# Shaping a minibinder against a CENP-V/GFA domain-containing protein

Target, a CENP-V/GFA domain-containing protein from Pseudomonadota (possibly a single domain of it): MAPQSVKHQGGCLCGEVRFDAIGYPRAVFHCHCASCRRHTAAAVATFAVFPTAPEKFRWSGRAQPGRYQSSPGVTRSFCRRCGTPLAYQALKYPGEIHLNIGAFDHPEALVPTAHFFTAERIPWFDTADSLPRHLHDTAGPVPEEKWGGDEA

Starting minibinder, 72 residues: QSFSANYSPAELAEARRLRRLYRNAPDGDHVGRDRTRARRITDEEADRQDLLNEILADMYEYAAKHGLTDPQ

A model of the two together, with the target as the first chain:
Amino acid sequence: MAPQSVKHQGGCLCGEVRFDAIGYPRAVFHCHCASCRRHTAAAVATFAVFPTAPEKFRWSGRAQPGRYQSSPGVTRSFCRRCGTPLAYQALKYPGEIHLNIGAFDHPEALVPTAHFFTAERIPWFDTADSLPRHLHDTAGPVPEEKWGGDEA
Amino acid sequence: QSFSANYSPAELAEARRLRRLYRNAPDGDHVGRDRTRARRITDEEADRQDLLNEILADMYEYAAKHGLTDPQ
């Protein structure tokens, strides 16, 4: 079992924007959706999800990231100097920051458990794994009309 | 302690409105929906969105911690 106080660190290519993410990620997954692919300019975007509470996540570098609203209620973070795409946050997923896996200093500890938005996967790109593949952002092979989090 | 003691009435009202709006919303823009409204935002606009995000997270956490099915 991973230690509760493990510190994950990362940042942009030029080093100006850095972050600390503390503890066990809530999720690690591959996202095939078009917006994530465009923001990262990659065949798939892989995220590790952490809480945004200050004891769990902070921007720790010399500079704050730039912010881009890609849709209402959605903010994507990037380095203003070098362009590195760093994070996704949305009001639909409150209290979470989705950090691009490629920005972590040691991404090997952050192992994906699922693929999401495979309805938008580039047909010639896949990964060599047997992880669950979801058409949308809900767990399972079939879209769910509701999520248990409505009780929150 | 009481969730409502942490935020102003105006902040709570807006957060409750957004919670209702997103309760049944489809995937958001992980799918790329509504990219025609994409834009750079100011740090102040981003900070306001961060605050609303925090309020929503606290609402869901409070409801879950206290066994509520419809957080107030």

The binder has two helices joined by a long loop. That loop follows the target's R67–S71 strand and reaches a pocket lined by target C31, C36, Y88 and F117. The helices cover a nonpolar patch at target L91 and P94, while binder D43 and D50 form salt bridges with target R80 and R67, respectively.

All structures and binding outcomes here come from computed predictions, not measurements. Each candidate is made from the running best and compared with it, and mutations are always in the binder.

## The strand contact and the helices

R37E is predicted to strengthen binding. The arginine rests against target P72, whereas the glutamate makes a backbone hydrogen bond with target Q69. The pose shifts, and binder Q49 loses its hydrogen bond to target T75. An acidic residue may suit this arginine-rich site better, although the shift makes the cause hard to isolate. R37E is carried forward.

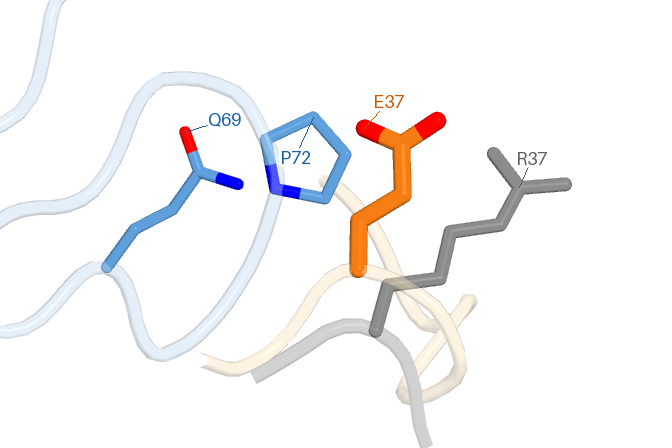
R37E beside target Q69 and P72, with the old side chain in gray, the new one in orange and target residues in blue. Each close-up shows one of several predicted models, with close polar atoms joined by dashes; some don't hold up in repeat predictions, and the text doesn't count them.

E54Q, in the second helix, scores above the running best and is kept. Neither residue holds a steady contact with the target, so local contacts do not explain the gain. The differences appear in the loop: binder D29 gains a backbone hydrogen bond with target Y88 and contact with Y93, and binder H30 gains a backbone hydrogen bond with target R76. Binder R40 leaves target Y68.

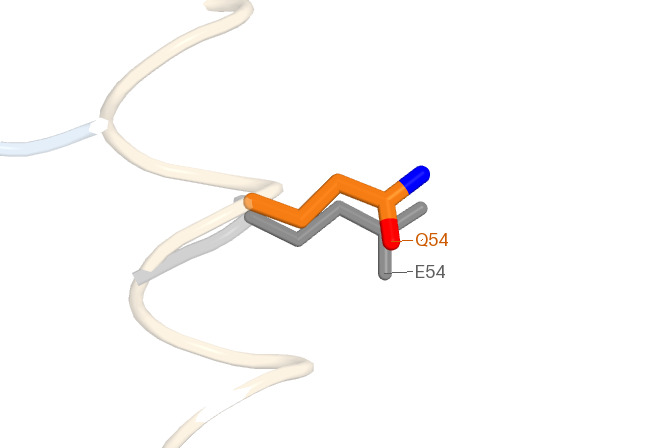
E54Q, with no target residue near enough to draw.

R23P, in the first helix, is predicted to weaken binding sharply. The arginine only grazes target K92, yet the proline variant cannot be placed reliably on the target. Proline lacks the amide hydrogen used in helical hydrogen bonding, so the likely damage is to the binder's own shape.

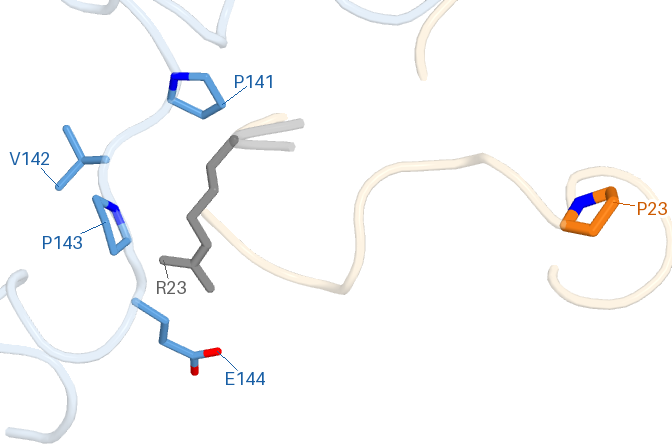
R23P laid onto the earlier design's pose, near target P141, V142, P143 and E144.

A candidate combining R19H, A38T and Q72S scores far below the running best. In the first helix, H19 contacts and hydrogen-bonds to target W147, where arginine has no steady partner. In the loop, T38 keeps alanine's contact with target S70 and adds Y68, while binder R35 stops packing against S70. The binder's terminal residue 72 makes no lasting contact either way. No single mutation can be blamed, but added contacts evidently do not guarantee a better prediction.

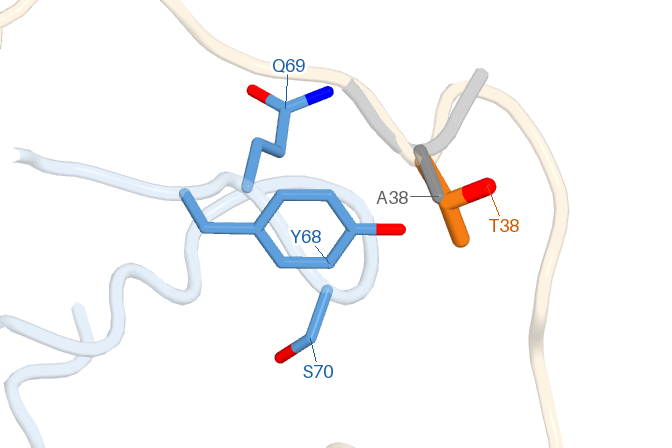
A38T beside target Y68, Q69 and S70.

L56R, in the second helix, is predicted to weaken binding. Leucine lies against target L91 and P94. Arginine keeps the P94 contact but trades packing against L91 for a hydrogen bond to its backbone. Binder Q54 gains a hydrogen bond to target T52, but binder Y22 leaves target P72 and G73, and binder N53 leaves target L91. A long, charged side chain probably makes a poor cover for this nonpolar patch.

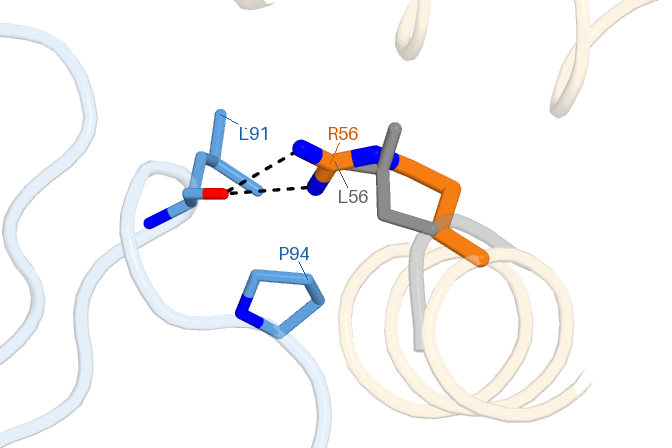
L56R beside target L91 and P94.

## The binder's tail and the loop at the pocket

Q72W scores about level with the running best and is not kept. Neither glutamine nor tryptophan settles against the target from the end of the chain. A large aromatic ring seems to offer little without a surface to meet.

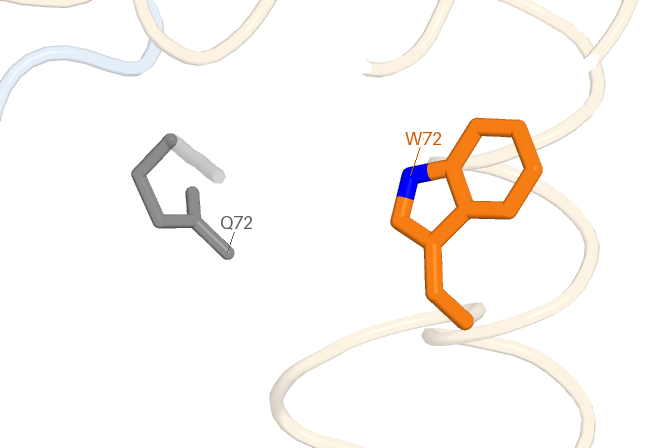
Q72W, with the old binder laid onto the new pose and no target residue within drawing range.

With H30A, the design scores far below the running best. This loop histidine nestles among target F29, C31, C36, F47, Y88, H98 and F117. It also hydrogen-bonds to target H98 and makes backbone hydrogen bonds with R76 and Y88. Alanine merely brushes target S35. Binder D29 trades its contacts with target Y88 and Y93 for others, including a salt bridge with R76. A methyl group is presumably too small to anchor the loop in the pocket.

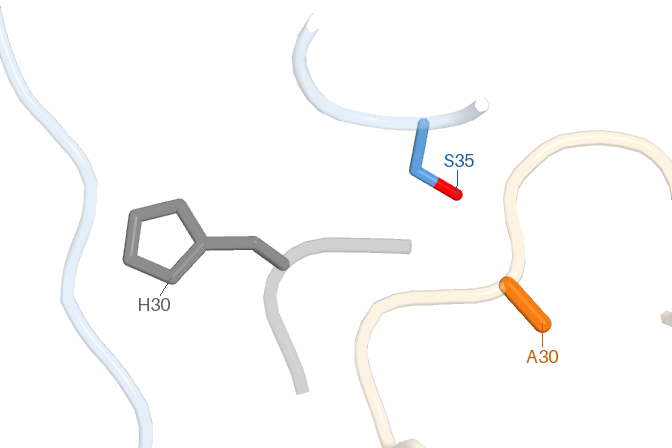
H30A near target S35, with the old binder laid onto the new pose.

R35Y, further along the loop, is predicted to weaken binding. Arginine hydrogen-bonds to target S35 and to the backbone of target S70, against which it also packs. Tyrosine retains only the S35 bond, and amid other rearrangements binder D29 loses its backbone bond with target Y88. The rigid ring appears less able than flexible arginine to bridge the two serines.

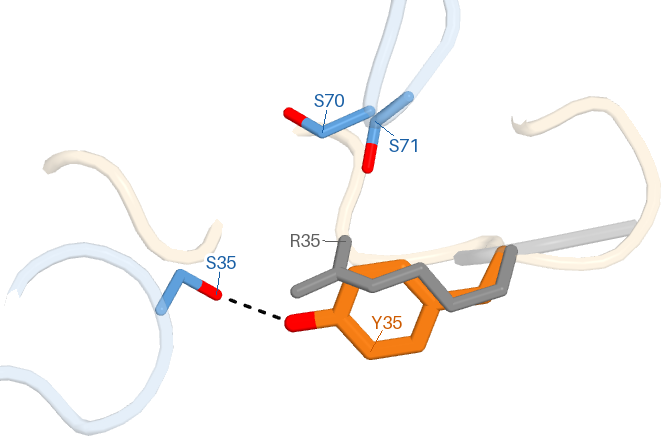
R35Y among target S35, S70 and S71.

D34P is predicted to weaken binding greatly. The aspartate sits against target P72, while proline only skims target S35. Its loop neighbors suffer too: binder V31 leaves target C33, and binder R35 loses its hydrogen bonds to target S35 and S70. Proline's restricted backbone may prevent the loop from taking the shape these contacts need.

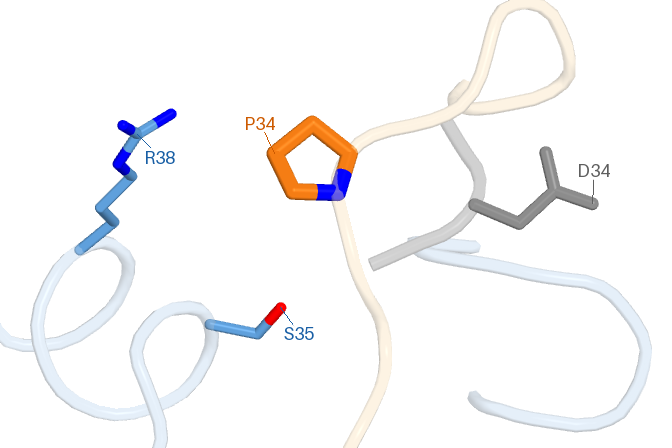
D34P near target S35 and R38, with the old binder laid onto the new pose.

## The helix faces and the pocket

R23M leaves predicted binding essentially unchanged, so R23 stays. Methionine lies against target K92 and P94, where arginine hardly reaches K92. Methionine suits a helix well, which supports the idea that the trouble with R23P comes from proline rather than from losing arginine.

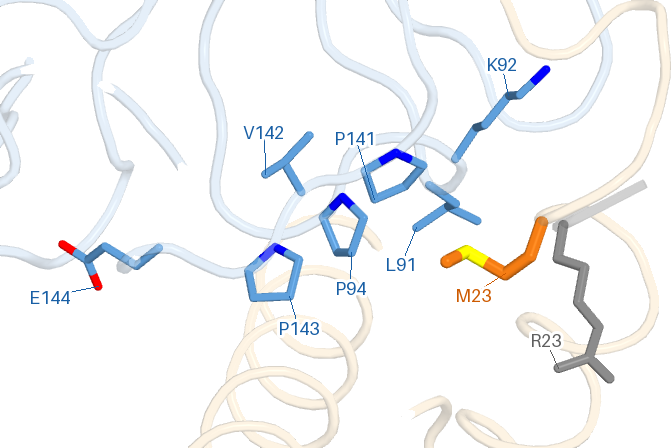
R23M with target L91, K92, P94 and the P141–E144 stretch.

Q49R, in the second helix, scores below the running best. Glutamine makes only glancing contact with target T75 and L91, while arginine hydrogen-bonds to target Q69 and T75 and leans on Q69. However, binder H30 loses its packing against target H98, and binder G32 and R35 lose hydrogen bonds with target S35. The local gain may come at the expense of the loop's fit.

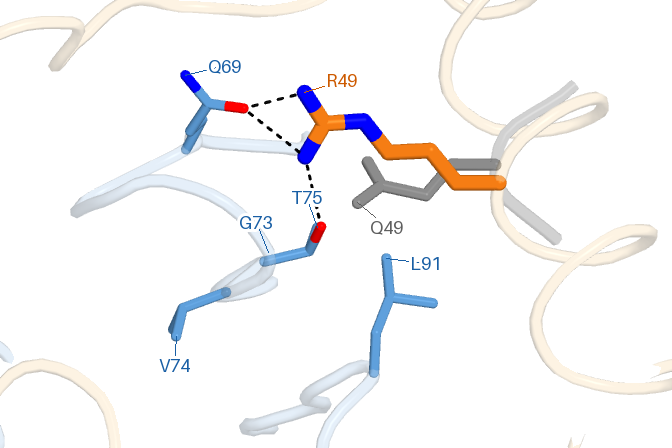
Q49R among target Q69, G73, V74, T75 and L91.

H30T scores far below the running best. Threonine keeps none of histidine's pocket contacts and only grazes target S71. The pose shifts, with binder D29 leaving target Y88 and Y93, and binder V31 leaving target C33. Together with H30A, this suggests that the pocket needs something of the ring's size and shape, which a small polar group cannot supply.

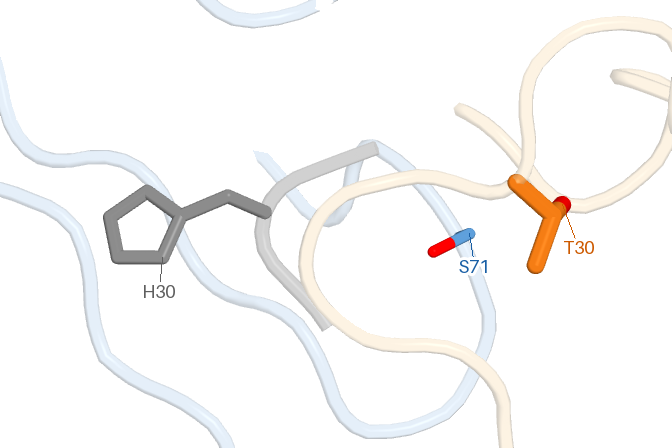
H30T near target S71, with the old binder laid onto the new pose.

D27S, early in the loop, is predicted to weaken binding. Aspartate makes a backbone hydrogen bond with target S71, whereas serine bonds to target D137. Binder G32 and D34 pick up backbone bonds with S71, but contacts around the pocket disappear: binder D29 with target Y93, binder H30 with target R76, and binder V31 with target C33. The new partner may draw the loop out of its preferred arrangement.

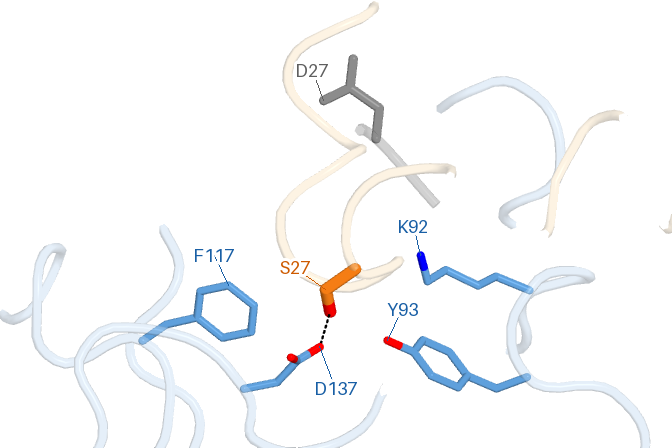
D27S with target K92, Y93, F117 and D137, the old binder laid onto the new pose.

## The nonpolar patch and its neighboring strands

L56I scores above the running best and is carried forward. Leucine touches target L91 and P94, isoleucine only P94. Binder Q54 gains a hydrogen bond to target T52, but that bond also appears with L56R, so it cannot be the whole explanation. Isoleucine may simply fit better while keeping this helix position nonpolar.

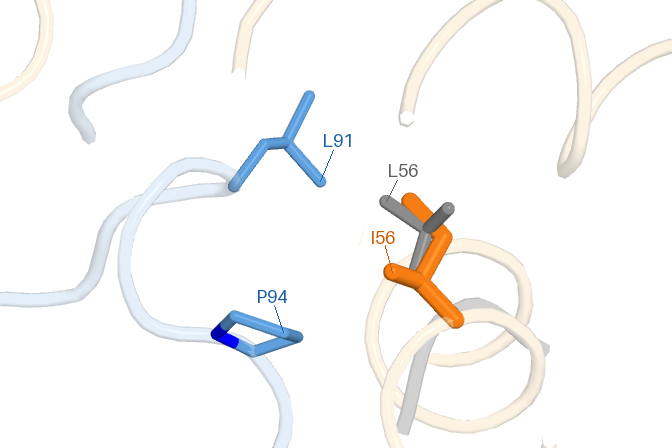
L56I beside target L91 and P94.

A46E, early in the second helix, is predicted to weaken binding severely. Alanine rests against target R67, and glutamate keeps that contact while adding hydrogen bonds involving the backbone. It forms no salt bridge, despite the opposite charges. In the loop, binder D27 and D29 lose backbone bonds with target S71 and Y88, respectively, and binder R35 stops packing against target S70. The larger side chain may disturb how the binder sits along the strand.

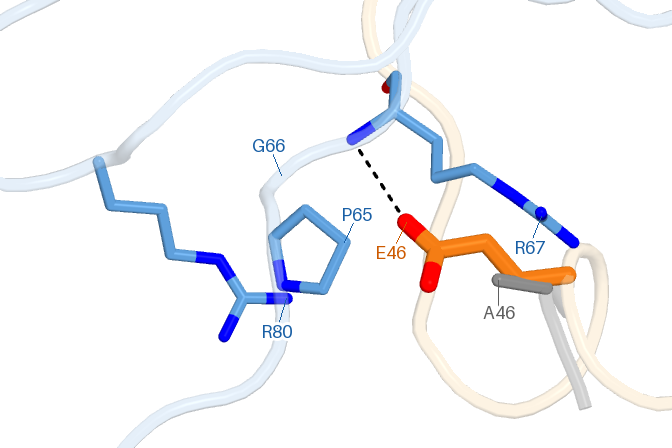
A46E beside target P65, G66, R67 and R80.

Together, Y22F, E37D and Q49Y are predicted to strengthen binding, and all are kept. In the first helix, F22 preserves tyrosine's contacts with target P72, G73 and L91. In the loop, D37 preserves the backbone bond with target Q69. The main difference lies at binder position 49. Glutamine scarcely meets target Q69 and T75, but tyrosine fits against target G73, T75 and L91 and is within hydrogen-bonding reach of the backbone at G73, Q89, A90 and L91. Binder G28 and N53 give up bonds with target Y88 and A90, respectively. A ring tipped with a hydroxyl plausibly suits this mixed surface, though no candidate isolates its contribution.

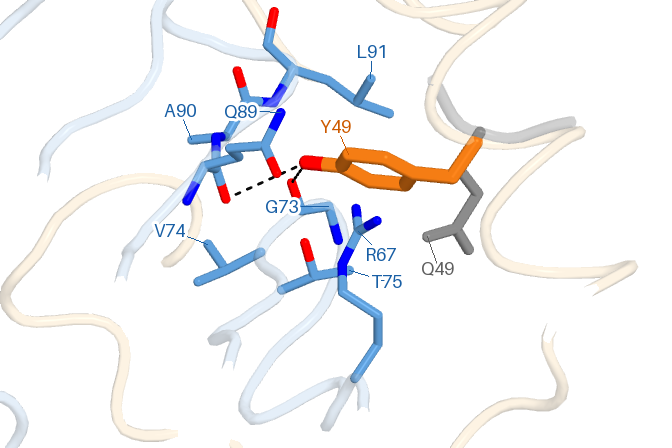
Q49Y among target R67, G73, V74, T75, Q89, A90 and L91.

## The whole interface

This candidate is the best overall and scores far above the starting design, from which it differs by Y22F, R37D, Q49Y, E54Q and L56I.

Final sequence: QSFSANYSPAELAEARRLRRLFRNAPDGDHVGRDRTDARRITDEEADRYDLLNQIIADMYEYAAKHGLTDPQ

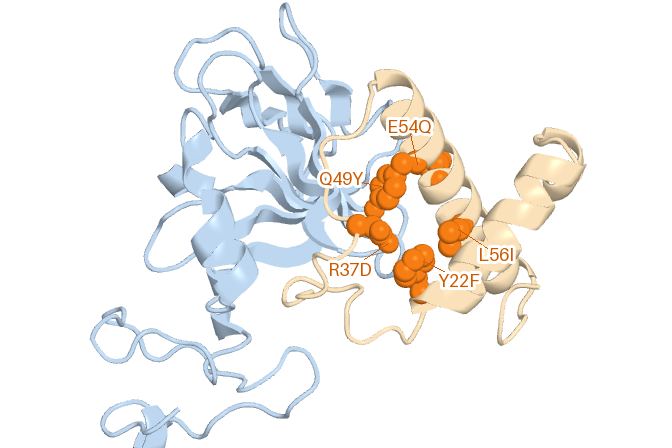
The final complex, with the target in pale blue, the binder in pale orange and side chains that differ from the start as orange spheres.

In the binder's loop, the predictions favor histidine at 30 to fill the target's aromatic, cysteine-lined pocket. They also favor keeping D27, D34 and R35 around it, with an acidic residue at 37. Binder R39 and I41 extend the interface by pairing their backbones with target Q69 and R67.

On the binder's helices, they favor nonpolar cover for target L91 and P94: an aromatic ring at 22 and isoleucine at 56, supported by L18, A57 and Y60. Small alanine is preferred to glutamate at 46, as is neutral glutamine at 54, and tyrosine at 49 belongs to the best combination. Binder D43 and D50 retain their salt bridges with target R80 and R67, though neither is tested by mutation.

The predictions disfavor proline at binder positions 23 and 34, small residues at 30, and arginine at 49 or 56. Above all, they favor keeping the loop seated, since several candidates that gain a local hydrogen bond while losing loop contacts score below the running best.